# Reading the interface between a nanobody and an ArsR family regulator

The target, an ArsR family transcriptional regulator from Halobacteria, or possibly one domain of it: MATDLRLLTAMGNDTRYELLRRIANAGDGVCVCDLEAAVGVSQSAVSQALSRLYSAGLVTRRKEGSWRYYEPTETAAALLETLDDLRGSRA

The starting binder, a 125-residue nanobody: DVQLVESGGGLVQPGGSLRLSCAASGRISSYFYRGWFRQAPGKAREFVVAINSRGSTYDAVSLEGRFTISRDNAKNTVYLQINSLRPEDTAVYYCASGFVGGRDRIRREENVKYWGQGTLVTVSS

Structure prediction before any mutation:
Amino acid sequence: MATDLRLLTAMGNDTRYELLRRIANAGDGVCVCDLEAAVGVSQSAVSQALSRLYSAGLVTRRKEGSWRYYEPTETAAALLETLDDLRGSRA
Amino acid sequence: DVQLVESGGGLVQPGGSLRLSCAASGRISSYFYRGWFRQAPGKAREFVVAINSRGSTYDAVSLEGRFTISRDNAKNTVYLQINSLRPEDTAVYYCASGFVGGRDRIRREENVKYWGQGTLVTVSS
Repeated sequence: MATDLRLLTAMGNDTRYELLRRIANAGDGVCVCDLEAAVGVSQSAVSQALSRLYSAGLVTRRKEGSWRYYEPTETAAALLETLDDLRGSRA
Repeated sequence: DVQLVESGGGLVQPGGSLRLSCAASGRISSYFYRGWFRQAPGKAREFVVAINSRGSTYDAVSLEGRFTISRDNAKNTVYLQINSLRPEDTAVYYCASGFVGGRDRIRREENVKYWGQGTLVTVSS
């Protein structure tokens, strides 16, 4: 229960959820620069949001050259798929 | 549970073309790739090509663009078009699907969740 709540709390914010969705939909990693361009908040807010997603186990990160890339975890994908299914079944 | 079923294998002459199909019997997560591996006689199974749910494709560099993957979401099917076939392309071709968080993981068979039964392609003069 506590682990579930930390997971849900990490994604239960507009900025963190939008970032998570963008990372998951990209399919092969998204650089932090593209994420910063896509959302309407400061660089520090994006960095803080990504750190929270990382700490909760919803994303992983890697360096490629001087760029940092974010990728979804299988846990994040399962949660997002469940949400997609619920929206589809409510039609 | 999901079942992947390949079709379209057979005997082809060098320089010929072949189109393989892989139909899925159930829903595959939009966070999973669909792709192909192959296993030549006496060799390890190797990655060929994959496509993600957004249409981005990933192929093995050594295949020189002769292998093209596409998908038909209405039929829940992916296709592999193989052109300019060579004798070294002789192999059992396996349809595959799995979750990957990044491009390097797509190429590794240990990350595959669903495998097809395989379809044999033989290229001989």

The site spans two helical stretches of the target and their neighboring loops, and it is rich in acidic side chains. At the start, the binder's CDR1 loop faces target Glu81, Asp84 and Asp85, CDR2 meets target Asn25 and Asp28, and CDR3 rests against target Pro72, Thr73, Glu74 and Ala77.

All structures and outcomes here come from computing and comparing interfaces, and none is measured. Numbering runs sequentially along each chain, with no antibody scheme. Every mutation is made in the binder, on the current lead, which is initially the starting design.

## 1. Arg27Tyr + Arg54Ser

Binder Arg27 forms salt bridges with target Glu81 and Asp85, while binder Arg54 hydrogen-bonds to the backbone of target Asn25. Does Arg27Tyr + Arg54Ser compromise recognition of the target?

Prediction: Yes, recognition is compromised. No reliable bound arrangement emerges, and the starting design stays. Removing two positive charges beside an acidic surface is a plausible cause, though the mutations cannot be judged separately.

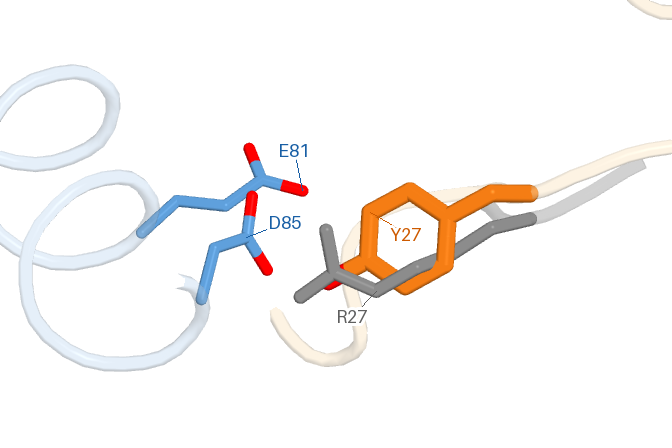
Arg27Tyr laid onto the earlier pose beside target Glu81 and Asp85, with the old side chain gray, the new one orange and target residues blue. The close-ups each come from a single predicted structure, whose polar contacts are dashed; the discussion ignores those that don't recur across predictions.

## 2. Phe99Leu

Binder Phe99, in CDR3, lies against target Pro72, Thr73, Glu74 and Ala77. Would Phe99Leu make the binder better?

Prediction: Probably, yes, and by a wide margin. Leucine keeps all of these partners except Ala77. Binder Asn52 gains a hydrogen bond to the backbone of target Gly27, and the backbone of binder Gly102 gains one to target Glu71. A smaller hydrophobic side chain may let the surrounding loops settle closer. This design becomes the current lead.

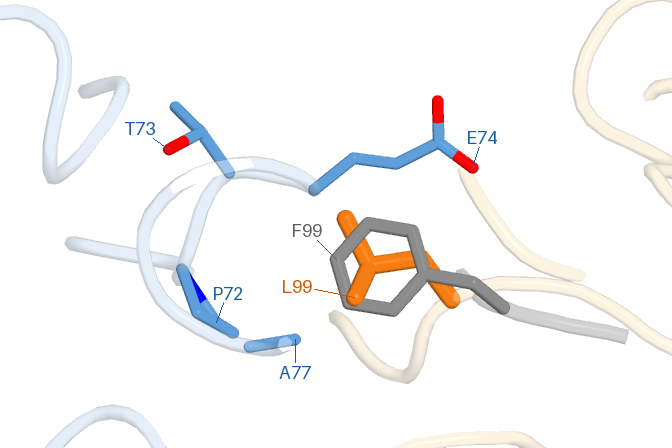
Phe99Leu with target Pro72, Thr73, Glu74 and Ala77.

## 3. Val100Ala

Next along CDR3, binder Val100 rests on target Gly27. Is the Val100Ala variant worse at binding than the current lead?

Prediction: No, they're comparable. Alanine still reaches Gly27, and binder Tyr58 picks up contact with target Asp28. Valine's extra methyl groups seem to contribute little. The mutation is not kept.

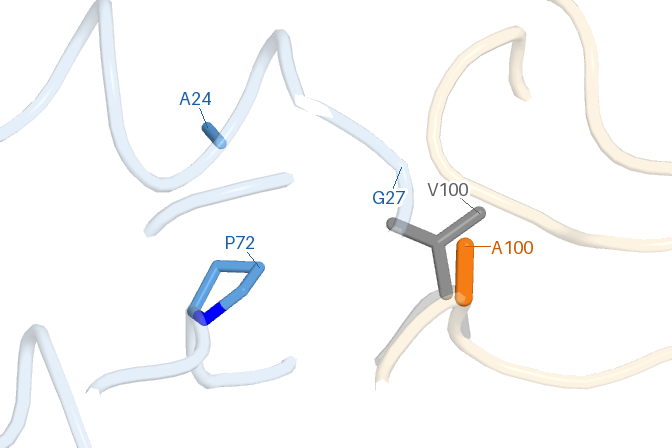
Val100Ala with target Ala24, Gly27 and Pro72.

## 4. Phe32Tyr + Ser53Asn

Binder Phe32, in CDR1, only grazes target Glu74, and binder Ser53, in CDR2, only grazes target Gly27. What is the impact of Phe32Tyr + Ser53Asn on predicted binding strength?

Prediction: Binding strength increases. Tyr32 presses against target Glu74 and hydrogen-bonds to it, while Asn53 brushes target Ala24, Asn25 and Gly27. Binder Arg54 and Tyr58 gain contact with target Asn25 and Asp28 respectively, although binder Lys113 loses its salt bridge to Glu74. A hydroxyl suits a carboxylate partner, which may explain the gain, but either mutation could contribute. Both enter the current lead.

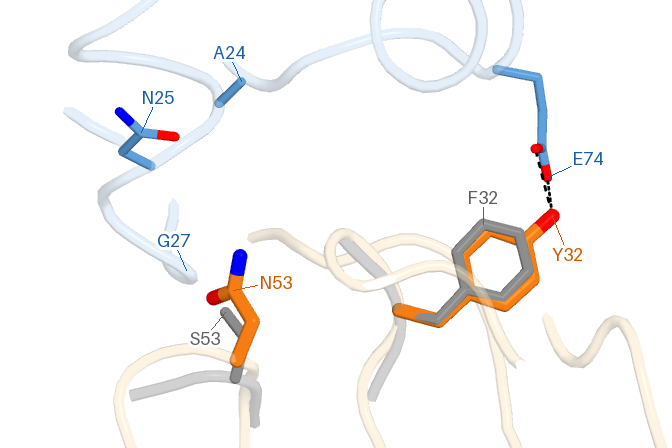
Phe32Tyr + Ser53Asn with target Ala24, Asn25, Gly27 and Glu74.

## 5. Ser30Arg + Asp104Lys

Binder Ser30, in CDR1, hydrogen-bonds to target Glu81 through both backbone and side chain. Binder Asp104, in CDR3, just reaches target Arg62. Does Ser30Arg + Asp104Lys compromise recognition of the target?

Prediction: No, recognition is essentially unaffected. Arg30 exchanges the Glu81 bonds for a salt bridge to target Asp84, Lys104 skims target Glu64, and binder Arg54 no longer lies against target Asn25. Gains and losses may cancel, and the current lead stands.

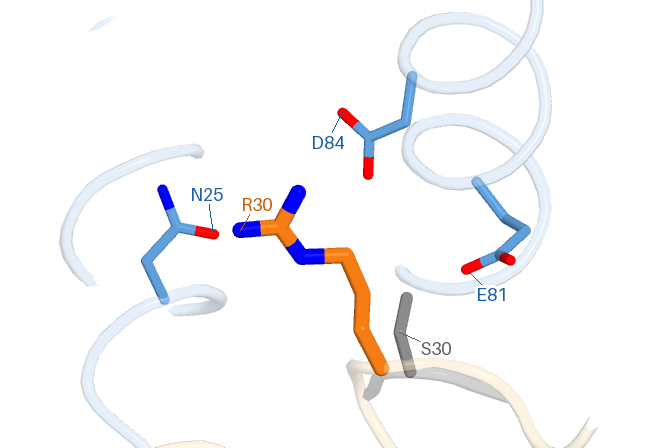
Ser30Arg with target Asn25, Glu81 and Asp84.

## 6. Arg54Gly + Leu99Phe

Binder Arg54 lies along target Asn25 and Ala26, bonding to the Asn25 backbone, and binder Leu99 covers target Pro72 through Glu74. Would Arg54Gly + Leu99Phe make the binder better?

Prediction: Probably not; it looks much worse. Gly54 has no lasting contact, and Phe99 again reaches target Ala77. Binder Asn52 and Arg105 lose their hydrogen bonds to target Gly27 and Thr60 respectively. Design 2 suggests that the bulky ring is at least partly responsible. Neither mutation is kept.

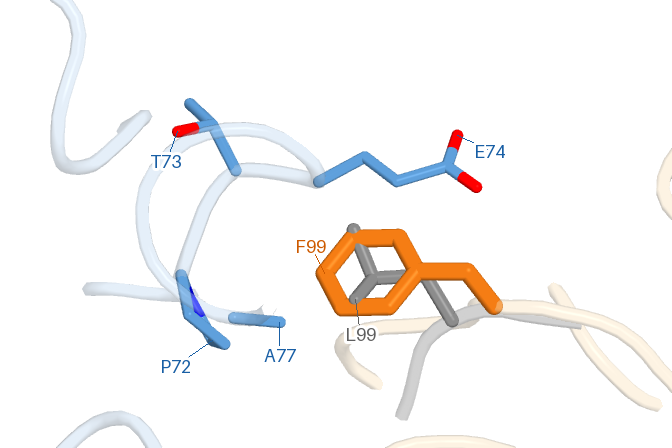
Leu99Phe with target Pro72, Thr73, Glu74 and Ala77.

## 7. Asn53Ser + Asp104Lys

Binder Asn53 makes only glancing contact with target Ala24, Asn25 and Gly27, as binder Asp104 does with target Arg62. Is the Asn53Ser + Asp104Lys variant worse at binding than the current lead?

Prediction: Yes, worse. Ser53 has no consistent partner, and Lys104 only brushes target Arg62 and Glu64. Since Asp104Lys is tolerated in design 5, suspicion falls on position 53, but such faint contacts do not explain the drop. The current lead stays.

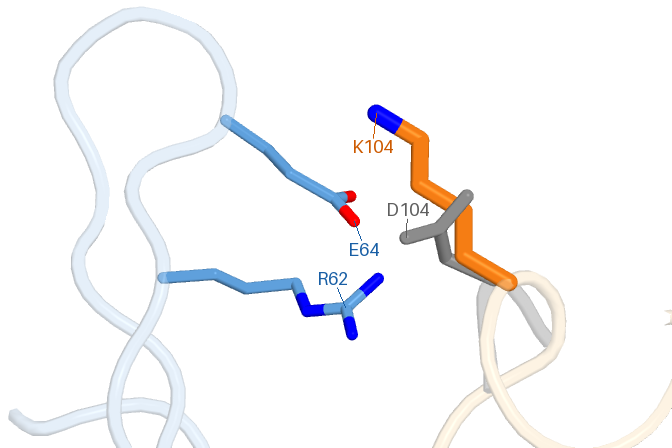
Asp104Lys with target Arg62 and Glu64.

## 8. Ser29Glu + Gly102Thr

Binder Ser29, in CDR1, hydrogen-bonds to target Glu81, and the backbone of binder Gly102, in CDR3, bonds to target Glu71. How does Ser29Glu + Gly102Thr affect predicted binding strength?

Prediction: Binding strength decreases sharply. The binder cannot be placed with confidence, and the pair is dropped. Glutamate may be repelled by the acidic helix, and branched threonine may distort a loop that relies on glycine. Either could be enough.

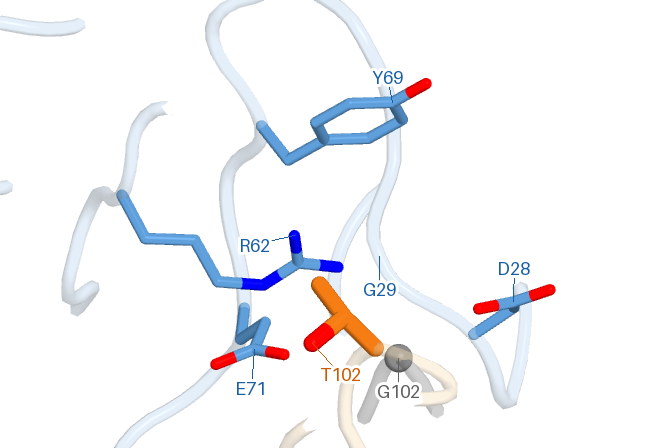
Gly102Thr laid onto the earlier pose, with target Asp28, Gly29, Arg62, Tyr69 and Glu71.

## 9. Ser30Lys + Arg54Leu

Binder Ser30 bonds to target Glu81, while binder Arg54 meets target Asn25 and Ala26. Does Ser30Lys + Arg54Leu compromise recognition of the target?

Prediction: No, recognition is about the same. Lys30 forms a salt bridge with target Asp84, and Leu54 rests on Ala26. The backbone of binder Gly102 gains a hydrogen bond to target Asp28, while binder Tyr32 loses its packing against target Glu74. Arginine appears replaceable at position 54, but the current lead is unchanged.

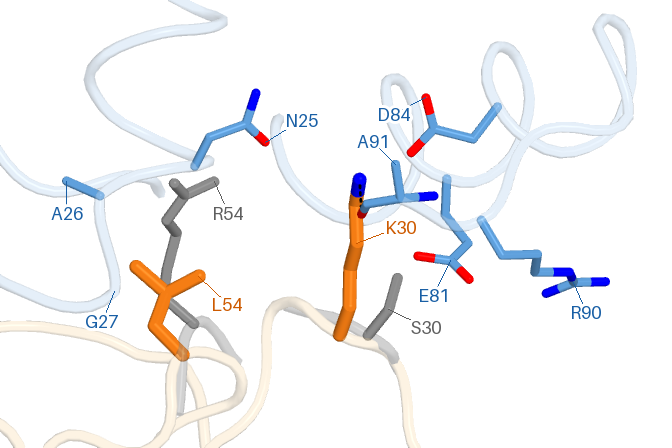
Ser30Lys + Arg54Leu with target residues including Asn25, Ala26, Glu81 and Asp84.

## 10. Tyr32Phe + Leu99Phe

Binder Tyr32 hydrogen-bonds to target Glu74, and binder Leu99 sits on target Pro72 through Glu74. Would restoring both starting residues, Tyr32Phe + Leu99Phe, make the binder better?

Prediction: Probably not; it looks far worse. Without the hydroxyl, Phe32 hardly meets Glu74. Phe99 regains target Ala77, but binder Asn52 lets go of target Gly27, and binder Ser30 loses its backbone bond to target Glu81. The Asn52 bond also disappears in design 6, suggesting that a ring at 99 disturbs the fit of CDR2. The current lead holds.

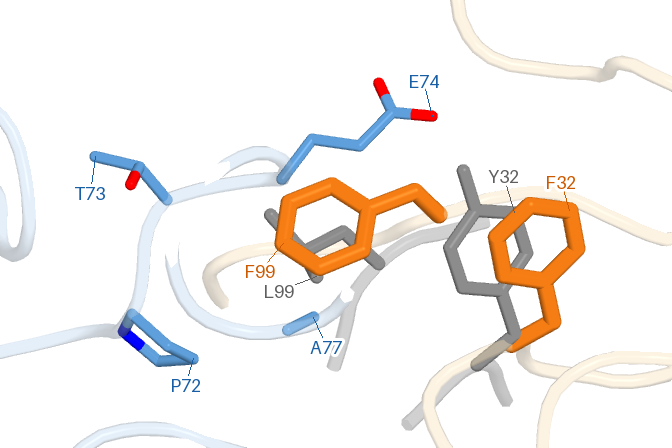
Tyr32Phe + Leu99Phe with target Pro72, Thr73, Glu74 and Ala77.

## 11. Tyr31Thr + Gly102Tyr

Binder Tyr31, in CDR1, nestles among target Ala24, Ala77, Leu80 and Glu81 and hydrogen-bonds to target Arg21 and Asp84. Binder Gly102 bonds through its backbone to target Glu71. Is the Tyr31Thr + Gly102Tyr variant worse at binding than the current lead?

Prediction: Yes, much worse. There is no trustworthy model of the complex, and the pair is discarded. Threonine is probably too short to fill the space left at 31, while a ring at 102 may crowd the interface.

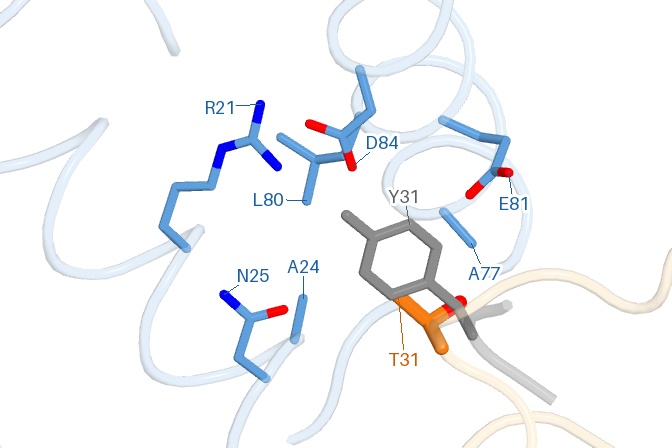
Tyr31Thr with target residues including Arg21, Ala24, Ala77, Leu80 and Asp84.

## 12. Tyr32Ser + Arg105Asn

Binder Tyr32 engages target Glu74. Binder Arg105, in CDR3, forms a salt bridge with target Glu71 and hydrogen-bonds to target Thr60 and the Pro72 backbone. What does Tyr32Ser + Arg105Asn do to predicted binding strength?

Prediction: Binding strength falls steeply. The binder finds no convincing position on the target. Both replacements are polar but probably too short to reach the old partners, and asparagine also lacks the charge. Neither is carried forward.

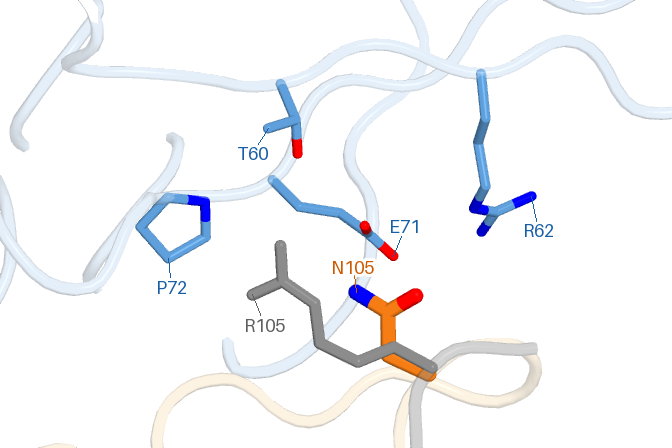
Arg105Asn laid onto the earlier pose, with target Thr60, Arg62, Glu71 and Pro72.

## 13. Ser30Arg

Binder Ser30, with its hydrogen bonds to target Glu81, now changes alone. Does Ser30Arg compromise recognition of the target?

Prediction: No, recognition is practically unaffected. As in design 5, Arg30 pairs with target Asp84, and binder Arg54 loses its packing against target Asn25. The salt bridge seems only to repay what is given up, and the matching outcome implies that Asp104Lys matters little in that design. The current lead keeps its serine.

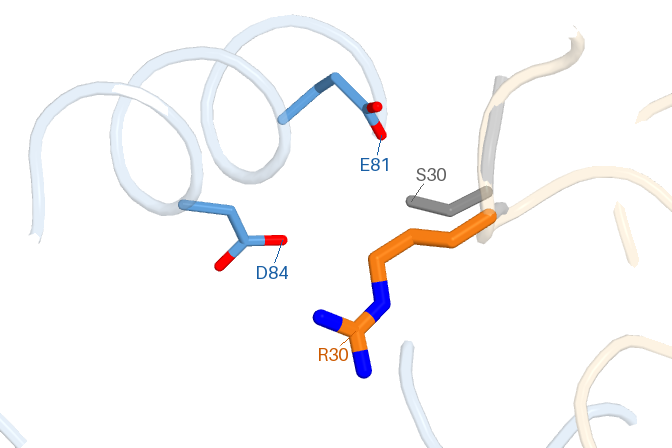
Ser30Arg with target Glu81 and Asp84.

## 14. Arg54Pro + Val100Ala

Binder Arg54 contacts target Asn25 and Ala26, and binder Val100 touches target Gly27. Would Arg54Pro + Val100Ala make the binder better?

Prediction: Probably, yes. Pro54 and Ala100 both sit against Gly27, although the bond to Asn25 is gone and binder Ser30 loses its backbone bond to target Glu81. Val100Ala alone is neutral in design 3, so proline is the likelier contributor, though it is not tested by itself. Its rigid ring may steady CDR2 against the target loop. Both mutations join the current lead.

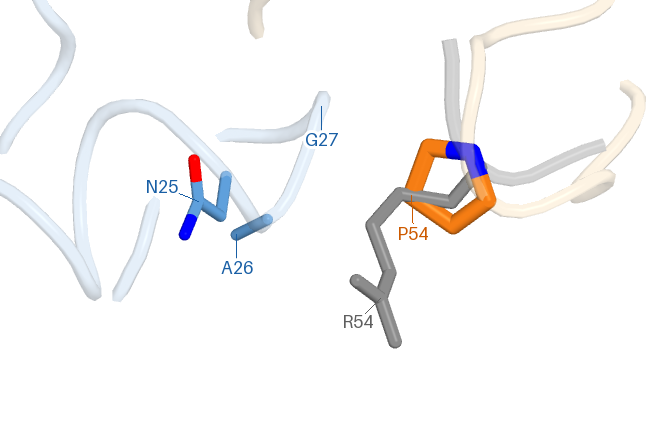
Arg54Pro with target Asn25, Ala26 and Gly27.

## 15. Tyr31Trp + Arg103Leu

Binder Tyr31 lies against the target's helices and bonds to target Arg21 and Asp84, whereas binder Arg103, in CDR3, has no regular partner. Is the Tyr31Trp + Arg103Leu variant worse at binding than the current lead?

Prediction: Yes, far worse. Trp31 keeps the packing, adds target Asn25, and hydrogen-bonds to target Glu81 and the Ala77 backbone in place of Arg21 and Asp84. Leu103 remains unengaged, and binder Gly102 gains a backbone bond to target Asp28. Tyrosine's particular hydrogen bonds may be what matters, although losing a positive charge near an acidic target could also hurt. The pair is dropped.

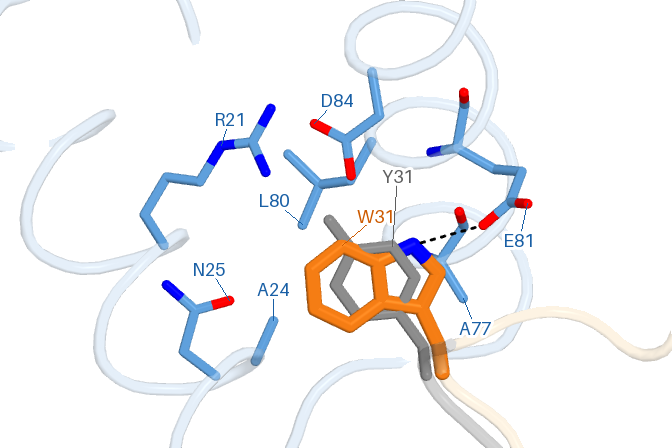
Tyr31Trp with target residues including Arg21, Asn25, Ala77, Glu81 and Asp84.

## 16. Gly101His

Binder Gly101, in CDR3, lightly touches target Gly27, Asp28, Gly29 and Glu71. What is the impact of Gly101His on predicted binding strength?

Prediction: Binding strength decreases. His101 presses on target Ala24, Gly27, Asp28, Glu71 and Pro72, with hydrogen bonds to Gly27 and Glu71, and binder Ser30, Asn53 and Leu99 also gain contacts. However, binder Ala100 leaves Gly27, and binder Gly102 and Arg105 lose their hydrogen bonds to Glu71 and Pro72 respectively. The added bulk seems to displace more valuable interactions, and glycine stays.

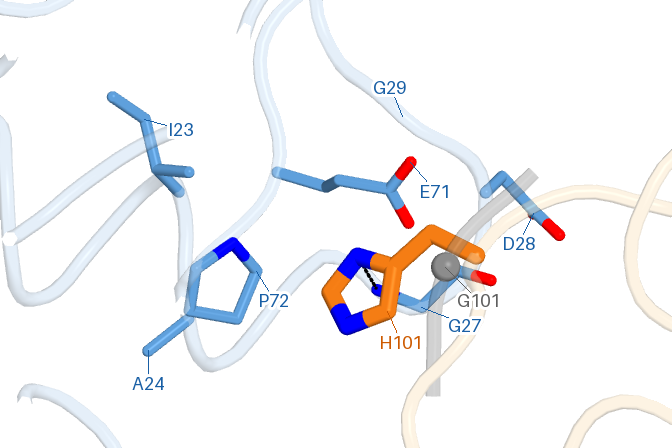
Gly101His with target residues including Ala24, Gly27, Asp28, Glu71 and Pro72.

## What this target asks of a binder

The best design carries Phe32Tyr + Ser53Asn + Arg54Pro + Phe99Leu + Val100Ala. Its interface is modelled with confidence, and it is predicted to bind far better than the start.

Its sequence: DVQLVESGGGLVQPGGSLRLSCAASGRISSYYYRGWFRQAPGKAREFVVAINNPGSTYDAVSLEGRFTISRDNAKNTVYLQINSLRPEDTAVYYCASGLAGGRDRIRREENVKYWGQGTLVTVSS

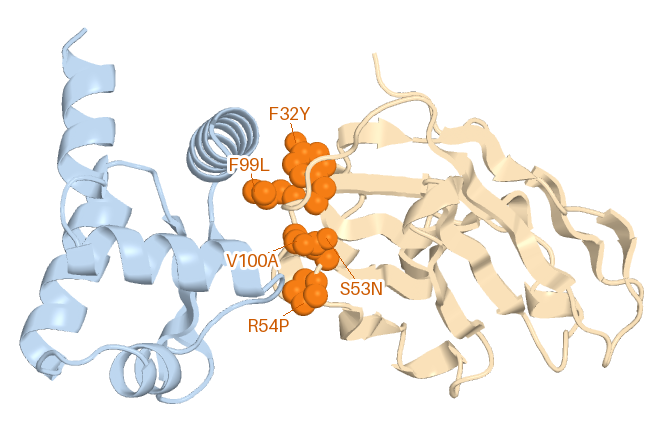
The whole final complex, with the target pale blue, the binder pale orange and the side chains that differ from the start as orange spheres.

In CDR1, the predictions favor positive charge and hydrogen-bond donors facing the target's acidic helix. Binder Arg27 pairs with target Glu81 and Asp85, binder Ser29 bonds to Glu81, binder Tyr31 links target Arg21 and Asp84, and binder Tyr32 reaches target Glu74. In CDR3, they favor the long, positive Arg105 against target Glu71. Each of these positions changes only alongside another, so its individual importance is inferred.

Against the target's loops, the predictions favor a compact fit. The clearest preference is leucine over phenylalanine at binder position 99, followed along the chain by alanine or valine at 100 and glycine at 101 and probably 102. In CDR2, they favor Asn52 and Pro54 against target Gly27, probably with asparagine at 53. Binder positions 30 and 104 appear more tolerant.

The predictions argue against added bulk at binder positions 99, 101 and 102, against replacing the tyrosines at 31 and 32, and probably against removing the paired arginines or placing an acid beside target Glu81. Extra contacts are not expected to help when they displace the ones that already hold the loops in place.